# Fitting a helical minibinder to a Paenibacillus phosphatase

A surface that mixes hydrophobic side chains, exposed backbone and charged groups asks a binder to cover the first without leaving the others short of polar partners. Such a site, spanning a strand, a helix and nearby loops, was the problem posed by a dual specificity protein phosphatase family protein from Paenibacillus. All structures and effects on binding described here came from computation, and none was measured.

The target, possibly one domain of the full protein: MPKVKTAWNSCKQLVEGKVWIGGLGDMTSLIEKEHCQVIVDLRAEKVLTGKEHPLHYVQIPIAADTENQQQRIRQAVDWIGEMAETGYRLGLHCSEDRSRTACVATGVLIRLGCAATIHEAQKKLHNLWPDCGTDVKLLASLHDLYP

The starting binder, 73 residues long: SLEEVLRAEKEFFKAFKKFQEASRRLVKTENEANGSEESIREARRAFREMAKAIMRAAAKLRRFKRALERAAQ

The binder's first helix lay along the target strand from Tyr57 to Ile60, and its second faced the target helix bearing Gln75, Trp79 and Glu82. Each trial made substitutions in the incumbent, the best binder up to that point.

## Along the target helix

Trial 1 put isoleucine in place of Leu26 in the first helix and aspartate in place of Arg62 in the second. The variant ranked far lower, and no reliable binding arrangement emerged. Leu26 had rested against the target's Pro61, while Arg62 had formed a salt bridge with its Glu82 and lain against Glu85 and Thr86. An aspartate there would plausibly be repelled by the glutamates, though the branched isoleucine may also have contributed.

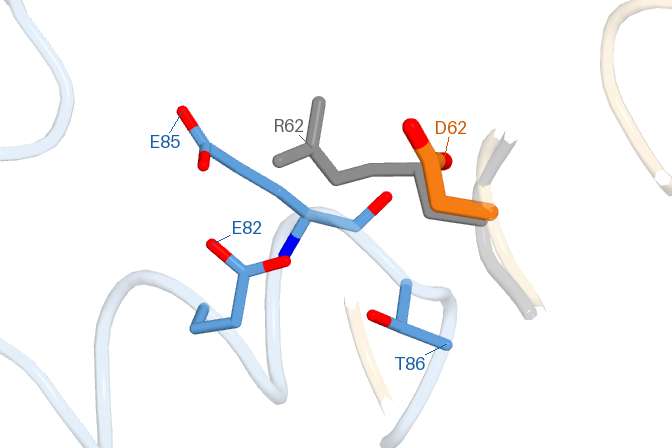
Aspartate in place of Arg62, overlaid on the earlier pose near target Glu82, Glu85 and Thr86, with the old side chain gray, the new one orange and target residues blue. Throughout, dashed lines are the polar contacts of just the one model drawn; the text goes by what most predictions agree on, which may be fewer bonds.

Trial 2 placed tyrosine at Phe47 and leucine at Ala58, both in the second helix. Predicted affinity was higher, and this variant became the incumbent. Phe47 had contacted the target's Ile60 and Gln75; tyrosine lay against Pro61 and Gln75 and hydrogen bonded to the latter. Leu58 retained alanine's contact with target Met83, traded a backbone hydrogen bond to Thr86 for packing, and reached Glu82. Either the added hydroxyl or the fuller packing could have supplied the gain.

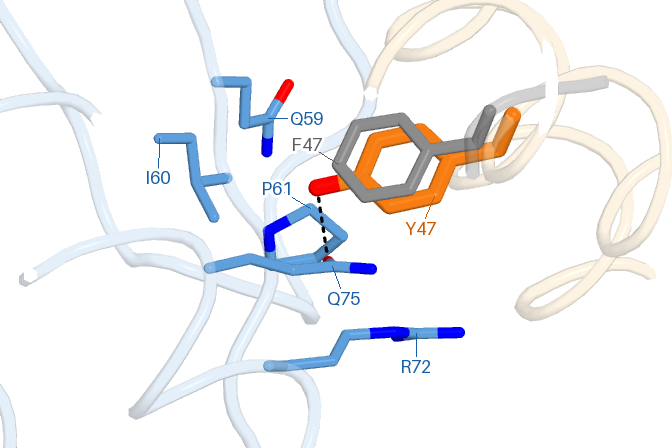
Tyrosine in place of Phe47, with target Gln59, Ile60, Pro61, Arg72 and Gln75.

## The rim of the interface

With arginine in place of Gln20 and glutamate in place of Arg48, trial 3 ranked about level with the incumbent. Gln20 had hydrogen bonded to the target backbone at Leu55 and Tyr57; arginine did so at Pro54 and Tyr57. Arg48 had lacked a steady partner, whereas glutamate hydrogen bonded to the target's Gln71 and Gln75 and paired with Arg72. Binder Phe13 and Phe16 lost contact with target His56, perhaps offsetting these additions.

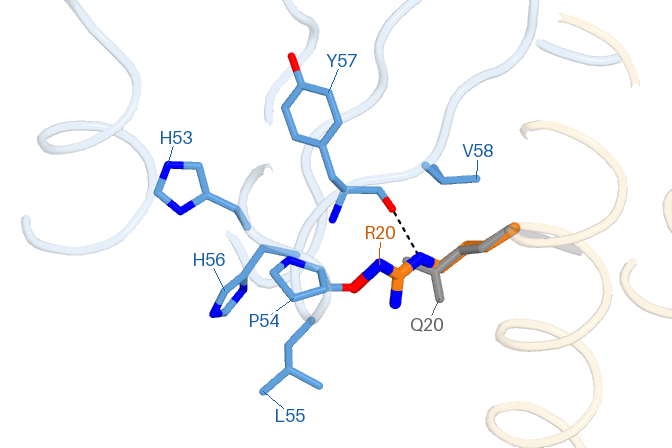
Arginine in place of Gln20, beside the target segment from His53 to Val58.

Trial 4 combined glutamate in place of Arg48 with lysine in place of Arg62, leaving predicted affinity essentially unchanged. Glu48 again hydrogen bonded to the target's Gln71 and Gln75, and lysine preserved the salt bridges that Arg62 made in the incumbent with target Glu82 and Glu85. It also avoided arginine's close approach to the target's Arg111. Exposed hydrogen bonds compete with water, which may explain why the new ones earned so little.

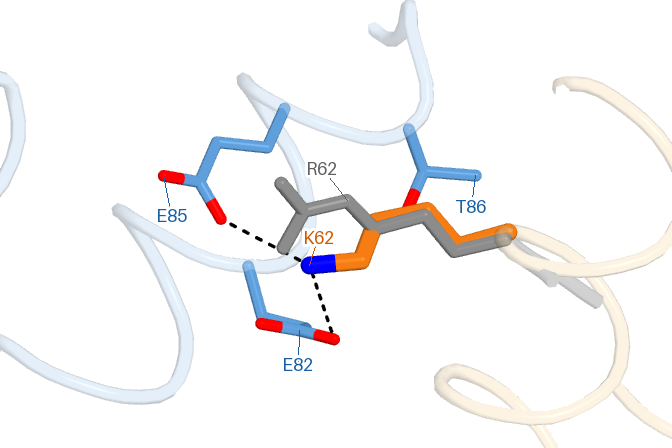
Lysine in place of Arg62, with target Glu82, Glu85 and Thr86.

In trial 5, arginine in place of Gln20 and lysine in place of Ala59 gave a comparable predicted binder. This time Arg20 only grazed the target's His56 and Tyr57, without glutamine's backbone hydrogen bonds. Lys59 packed against target Glu82, which alanine had scarcely reached, but formed no salt bridge, and binder Arg62 lost its own packing there.

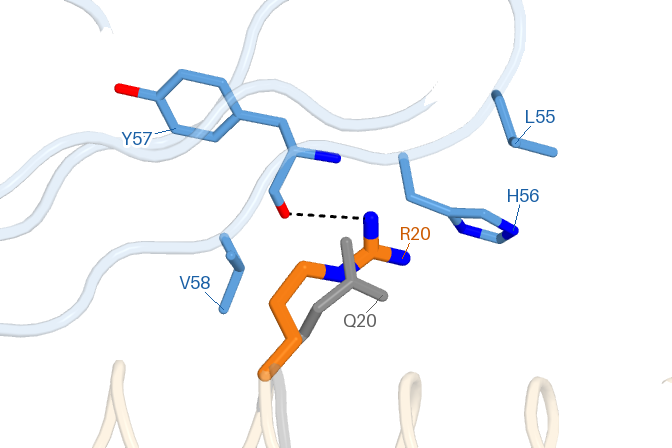
Arginine in place of Gln20, near target Leu55, His56, Tyr57 and Val58.

Trial 6 introduced leucine in place of Phe13 and lysine in place of Arg62. The modelled interaction was about as strong as before. Phe13, early in the first helix, had covered the target's His56 and Tyr88, while leucine merely brushed His56. Lysine again maintained both glutamate pairings. The ring at position 13 therefore seemed dispensable.

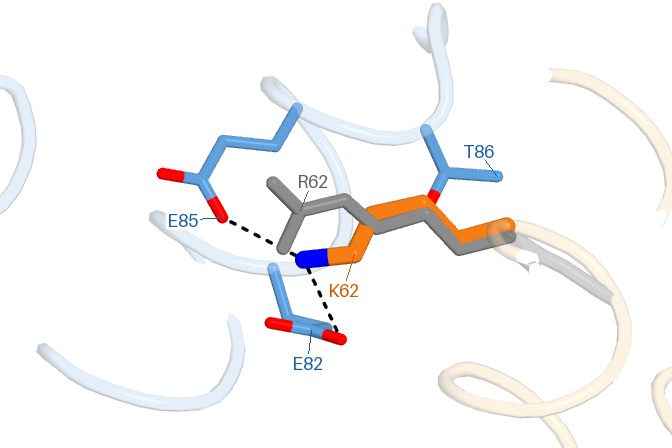
Lysine in place of Arg62, facing target Glu82, Glu85 and Thr86.

## The central patch and its flanks

Trial 7 put leucine in place of Phe19 and arginine in place of Glu30, both in the first helix. The result was expected to be a much weaker binder. Phe19 had sat on the target's Val58 and Ile60, but leucine found no lasting contact. Arg30 lost glutamate's salt bridge to target Arg72 and only skimmed Ala44. The binder shifted, and its Ser23 lost a hydrogen bond to the strand. Reduced hydrophobic coverage and charge reversal were both credible causes.

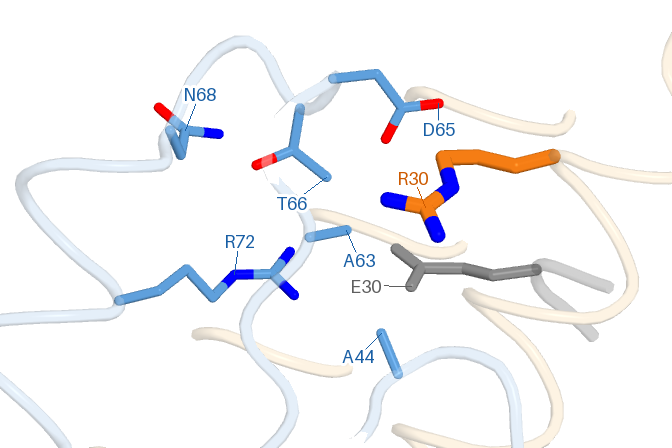
Arginine in place of Glu30, with target Ala44, Asn68, Arg72 and neighboring residues.

Aspartate in place of Glu30 and glutamate in place of Arg44, in trial 8, barely altered the ranking. The shorter acid still paired with the target's Arg72. Arg44, in the second helix, had bridged to target Glu67 while lying near Arg72; glutamate exchanged one like-charge neighbor for the other and gave up the bridge. Mixed surroundings may have left this position with little charge preference.

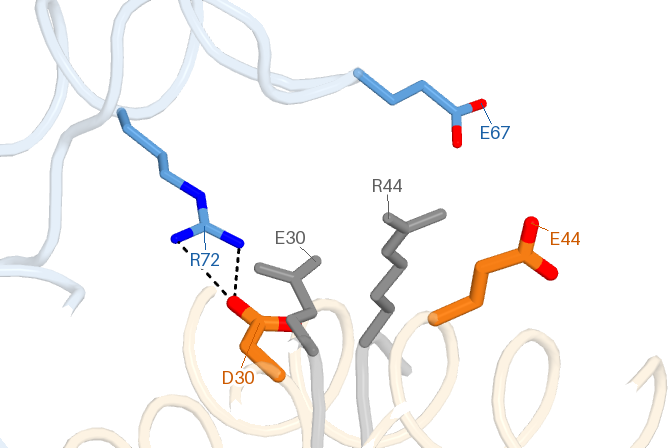
Glutamate in place of Arg44 and aspartate in place of Glu30, near target Glu67 and Arg72, with the old binder overlaid on the new pose.

Trial 9 tested methionine in place of Arg24 and phenylalanine in place of Leu61, and predicted affinity held roughly steady. Methionine gave up most of arginine's contact with the target loop at Leu48 and Gly50. Phe61 kept leucine's contacts with target Thr86 and Tyr88 and added Glu82 and Met83. There was apparently room for a ring, though the pair brought no net benefit.

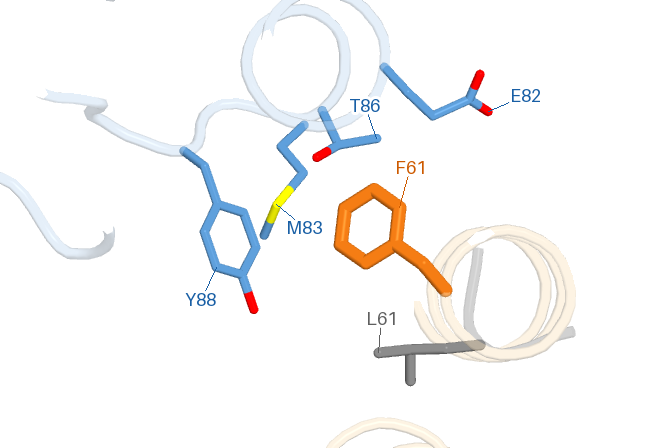
Phenylalanine in place of Leu61, among target Glu82, Met83, Thr86 and Tyr88, with the old binder overlaid on the new pose.

In trial 10, tyrosine in place of Phe19 and glutamine in place of Lys28 made the modelled interaction far weaker. Tyr19 left the target's Val58 and Ile60 for Pro61 and Trp79, and Gln28 lost lysine's contact with target Val47. A hydroxyl can be costly to bury without a partner, which might have displaced the ring. As in trial 7, position 19 had left the strand, although a second substitution again clouded the attribution.

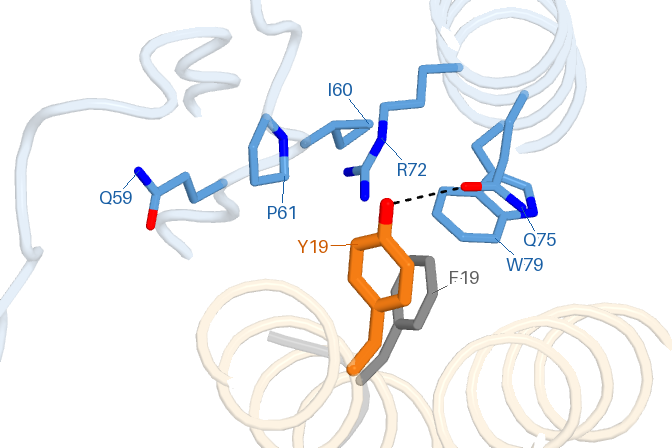
Tyrosine in place of Phe19, near target Ile60, Pro61, Gln75 and Trp79, with the old binder overlaid on the new pose.

## The strand edge and its neighbors

Trial 11 used alanine in place of Ser23 and lysine in place of Arg62. It ranked alongside the incumbent. Serine had hydrogen bonded to the backbone of the target's Gln59, and alanine simply packed against that residue, while lysine kept the salt bridges to target Glu82 and Glu85. A small side chain without a hydroxyl appeared sufficient beside the strand.

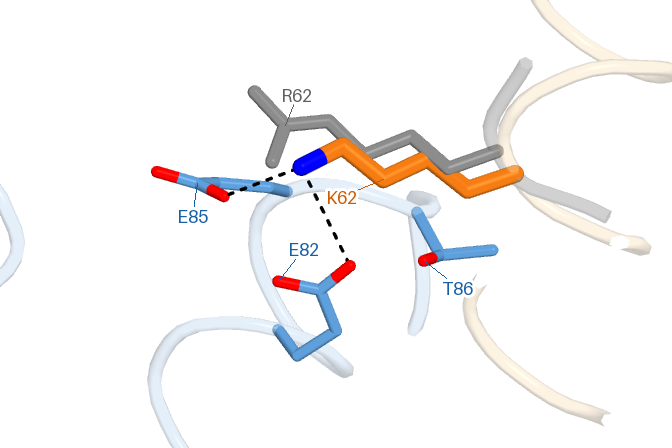
Lysine in place of Arg62, alongside target Glu82, Glu85 and Thr86.

For trial 12, isoleucine in place of Phe13 and serine in place of Arg48 yielded a similar predicted affinity. Isoleucine held neither of the ring's contacts with target His56 and Tyr88. Serine just reached the target's Gln71, from a position where arginine had no regular partner. Both sites behaved as peripheral ones.

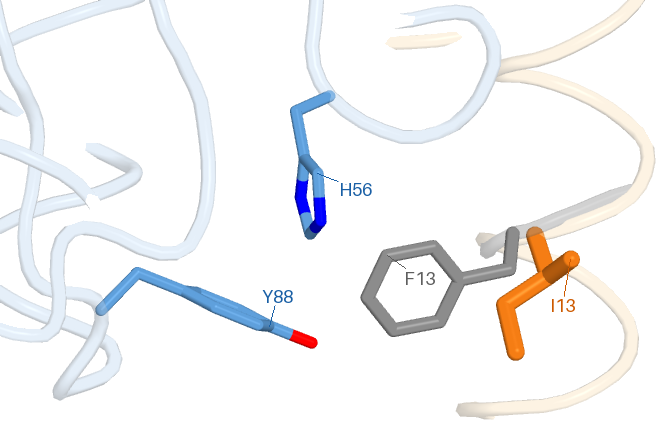
Isoleucine in place of Phe13, with target His56 and Tyr88.

Trial 13, with valine in place of Gln20 and lysine in place of Arg62, was neither a better nor a poorer predicted binder. Valine replaced glutamine's backbone hydrogen bonds with packing on the target's Val58, and lysine still paired with target Glu82 and Glu85. Nonpolar contact could apparently stand in for hydrogen bonding at position 20.

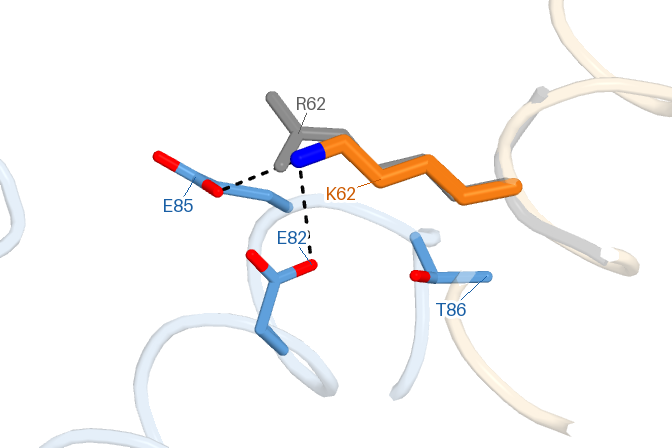
Lysine in place of Arg62, shown with target Glu82, Glu85 and Thr86.

## Around the target's Trp79 and Glu82

Trial 14 put tryptophan in place of Phe19 and asparagine in place of Ile54. The variant ranked higher and took over as incumbent, retaining Tyr47 and Leu58. The larger ring kept the target's Val58 and Ile60 and also reached Trp79, which Ile54 had contacted from the second helix. Asn54 lay against target Gln75 instead. Binder Gln20 gained a backbone hydrogen bond to Gln59, and binder Tyr47 reached Asn68, suggesting that the helices had settled into a somewhat better fit.

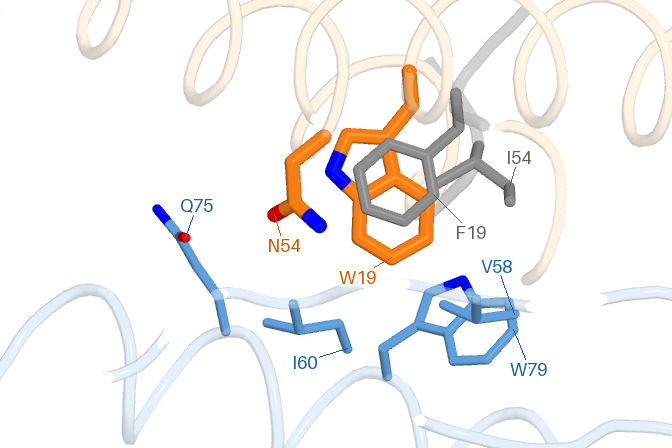
Tryptophan in place of Phe19 and asparagine in place of Ile54, with target Val58, Ile60, Gln75 and Trp79.

In trial 15, phenylalanine in place of Trp19 and glutamate in place of Arg44 left the modelled interaction much the same. Phenylalanine now matched tryptophan's contacts with target Val58, Ile60 and Trp79. Glu44 again replaced a salt bridge to the target's Glu67 with a like-charge approach, at no evident cost.

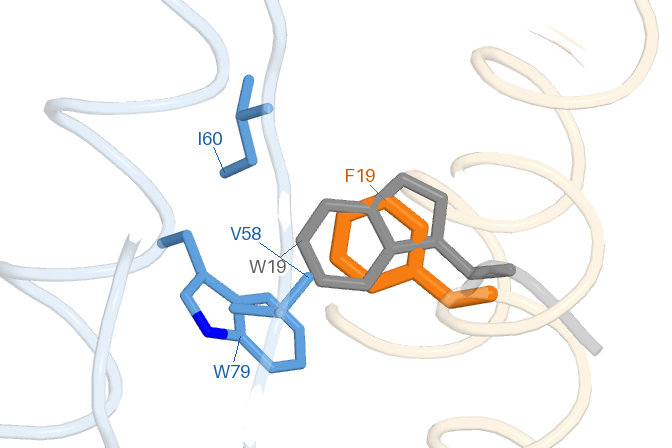
Phenylalanine in place of Trp19, against target Val58, Ile60 and Trp79.

Trial 16 paired phenylalanine in place of Trp19 with lysine in place of Arg62, and the ranking hardly moved. The smaller ring again covered the same target patch, while lysine packed on target Glu82 without arginine's salt bridge. Tryptophan thus seemed unnecessary once Asn54 was present, hinting that asparagine had mattered in trial 14, although it was never tested alone.

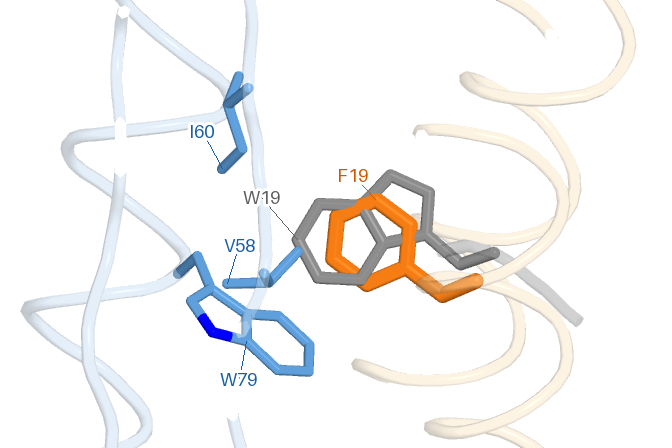
Phenylalanine in place of Trp19, with target Val58, Ile60 and Trp79.

Alanine in place of Leu61 and serine in place of Arg62 made trial 17 a far poorer predicted binder. No dependable pose was obtained. Leu61 had covered the target's Glu82, Met83 and Thr86, and Arg62 had both packed and paired with Glu82. Shortening these neighbors together probably removed too much support from this end of the second helix.

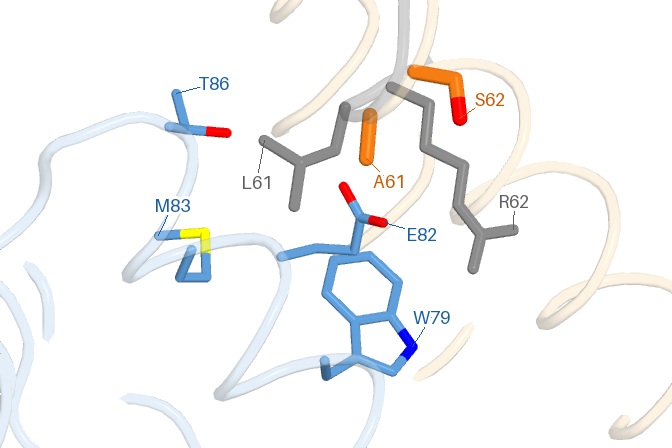
Alanine in place of Leu61 and serine in place of Arg62, with target Trp79, Glu82, Met83 and Thr86.

Trial 18 introduced glutamine in place of Met50 and phenylalanine in place of Leu58. Predicted affinity was much lower. Met50 had only a marginal contact with the target's Gln75, and glutamine had no stable one. Phe58 extended beyond leucine's contacts with target Trp79 and Glu82 to Met83, Thr86 and Tyr88, but the binder moved, and its Gln20 and Tyr47 lost contacts. The ring may have been too bulky, though an effect of Gln50 could not be excluded.

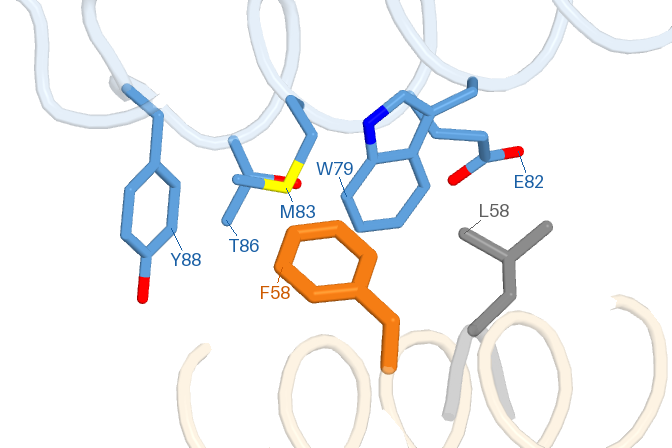
Phenylalanine in place of Leu58, among target Trp79, Glu82, Met83, Thr86 and Tyr88, with the old binder overlaid on the new pose.

With methionine in place of Gln20 and arginine in place of Lys65, trial 19 was expected to bind about as strongly as the incumbent. Methionine kept glutamine's packing on target Val58 but lost the hydrogen bond to Gln59. Arginine reproduced lysine's salt bridges to the target's Glu82 and Glu85, so either base seemed to suit this acidic patch.

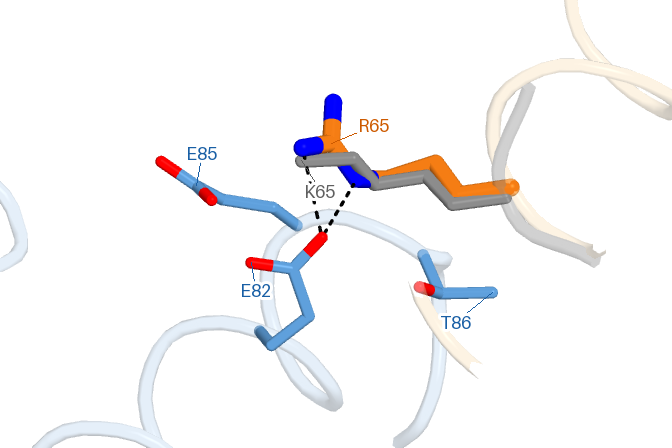
Arginine in place of Lys65, with target Glu82, Glu85 and Thr86.

## The interface as a whole

The best design was that of trial 14, which carried Trp19, Tyr47, Asn54 and Leu58. It ranked far higher than the starting binder, and its interface was predicted with confidence.

Its sequence: SLEEVLRAEKEFFKAFKKWQEASRRLVKTENEANGSEESIREARRAYREMAKANMRALAKLRRFKRALERAAQ

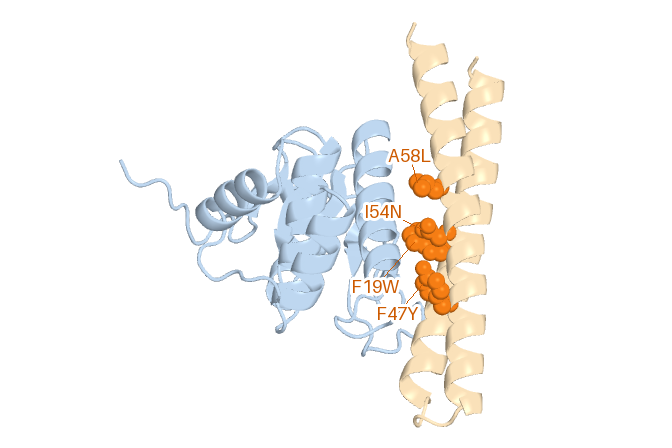
The whole final complex, with the target pale blue, the binder pale orange and side chains that differ from the start as orange spheres.

Because substitutions came in pairs, preferences at single positions remained inferences. At the center, the predictions favored phenylalanine or tryptophan at binder position 19, over the target's Val58, Ile60 and Trp79. Along the target helix they favored tyrosine at 47 and asparagine at 54 beside Gln75, leucine at 58, and a substantial hydrophobic side chain at 61. At the ends they favored an acid at binder position 30 opposite target Arg72, and arginine or lysine at 62 and 65 opposite Glu82 and Glu85. Binder positions 13, 20, 44 and 48 tolerated varied chemistry, and extra polar contacts at 48 brought no clear gain.

The predictions argued against leucine or tyrosine at binder position 19, arginine at 30, phenylalanine at 58, aspartate at 62, and shortening 61 and 62 together. Overall they favored a binder that covered the hydrophobic center without crowding the target helix and met the charges at either end with their opposites.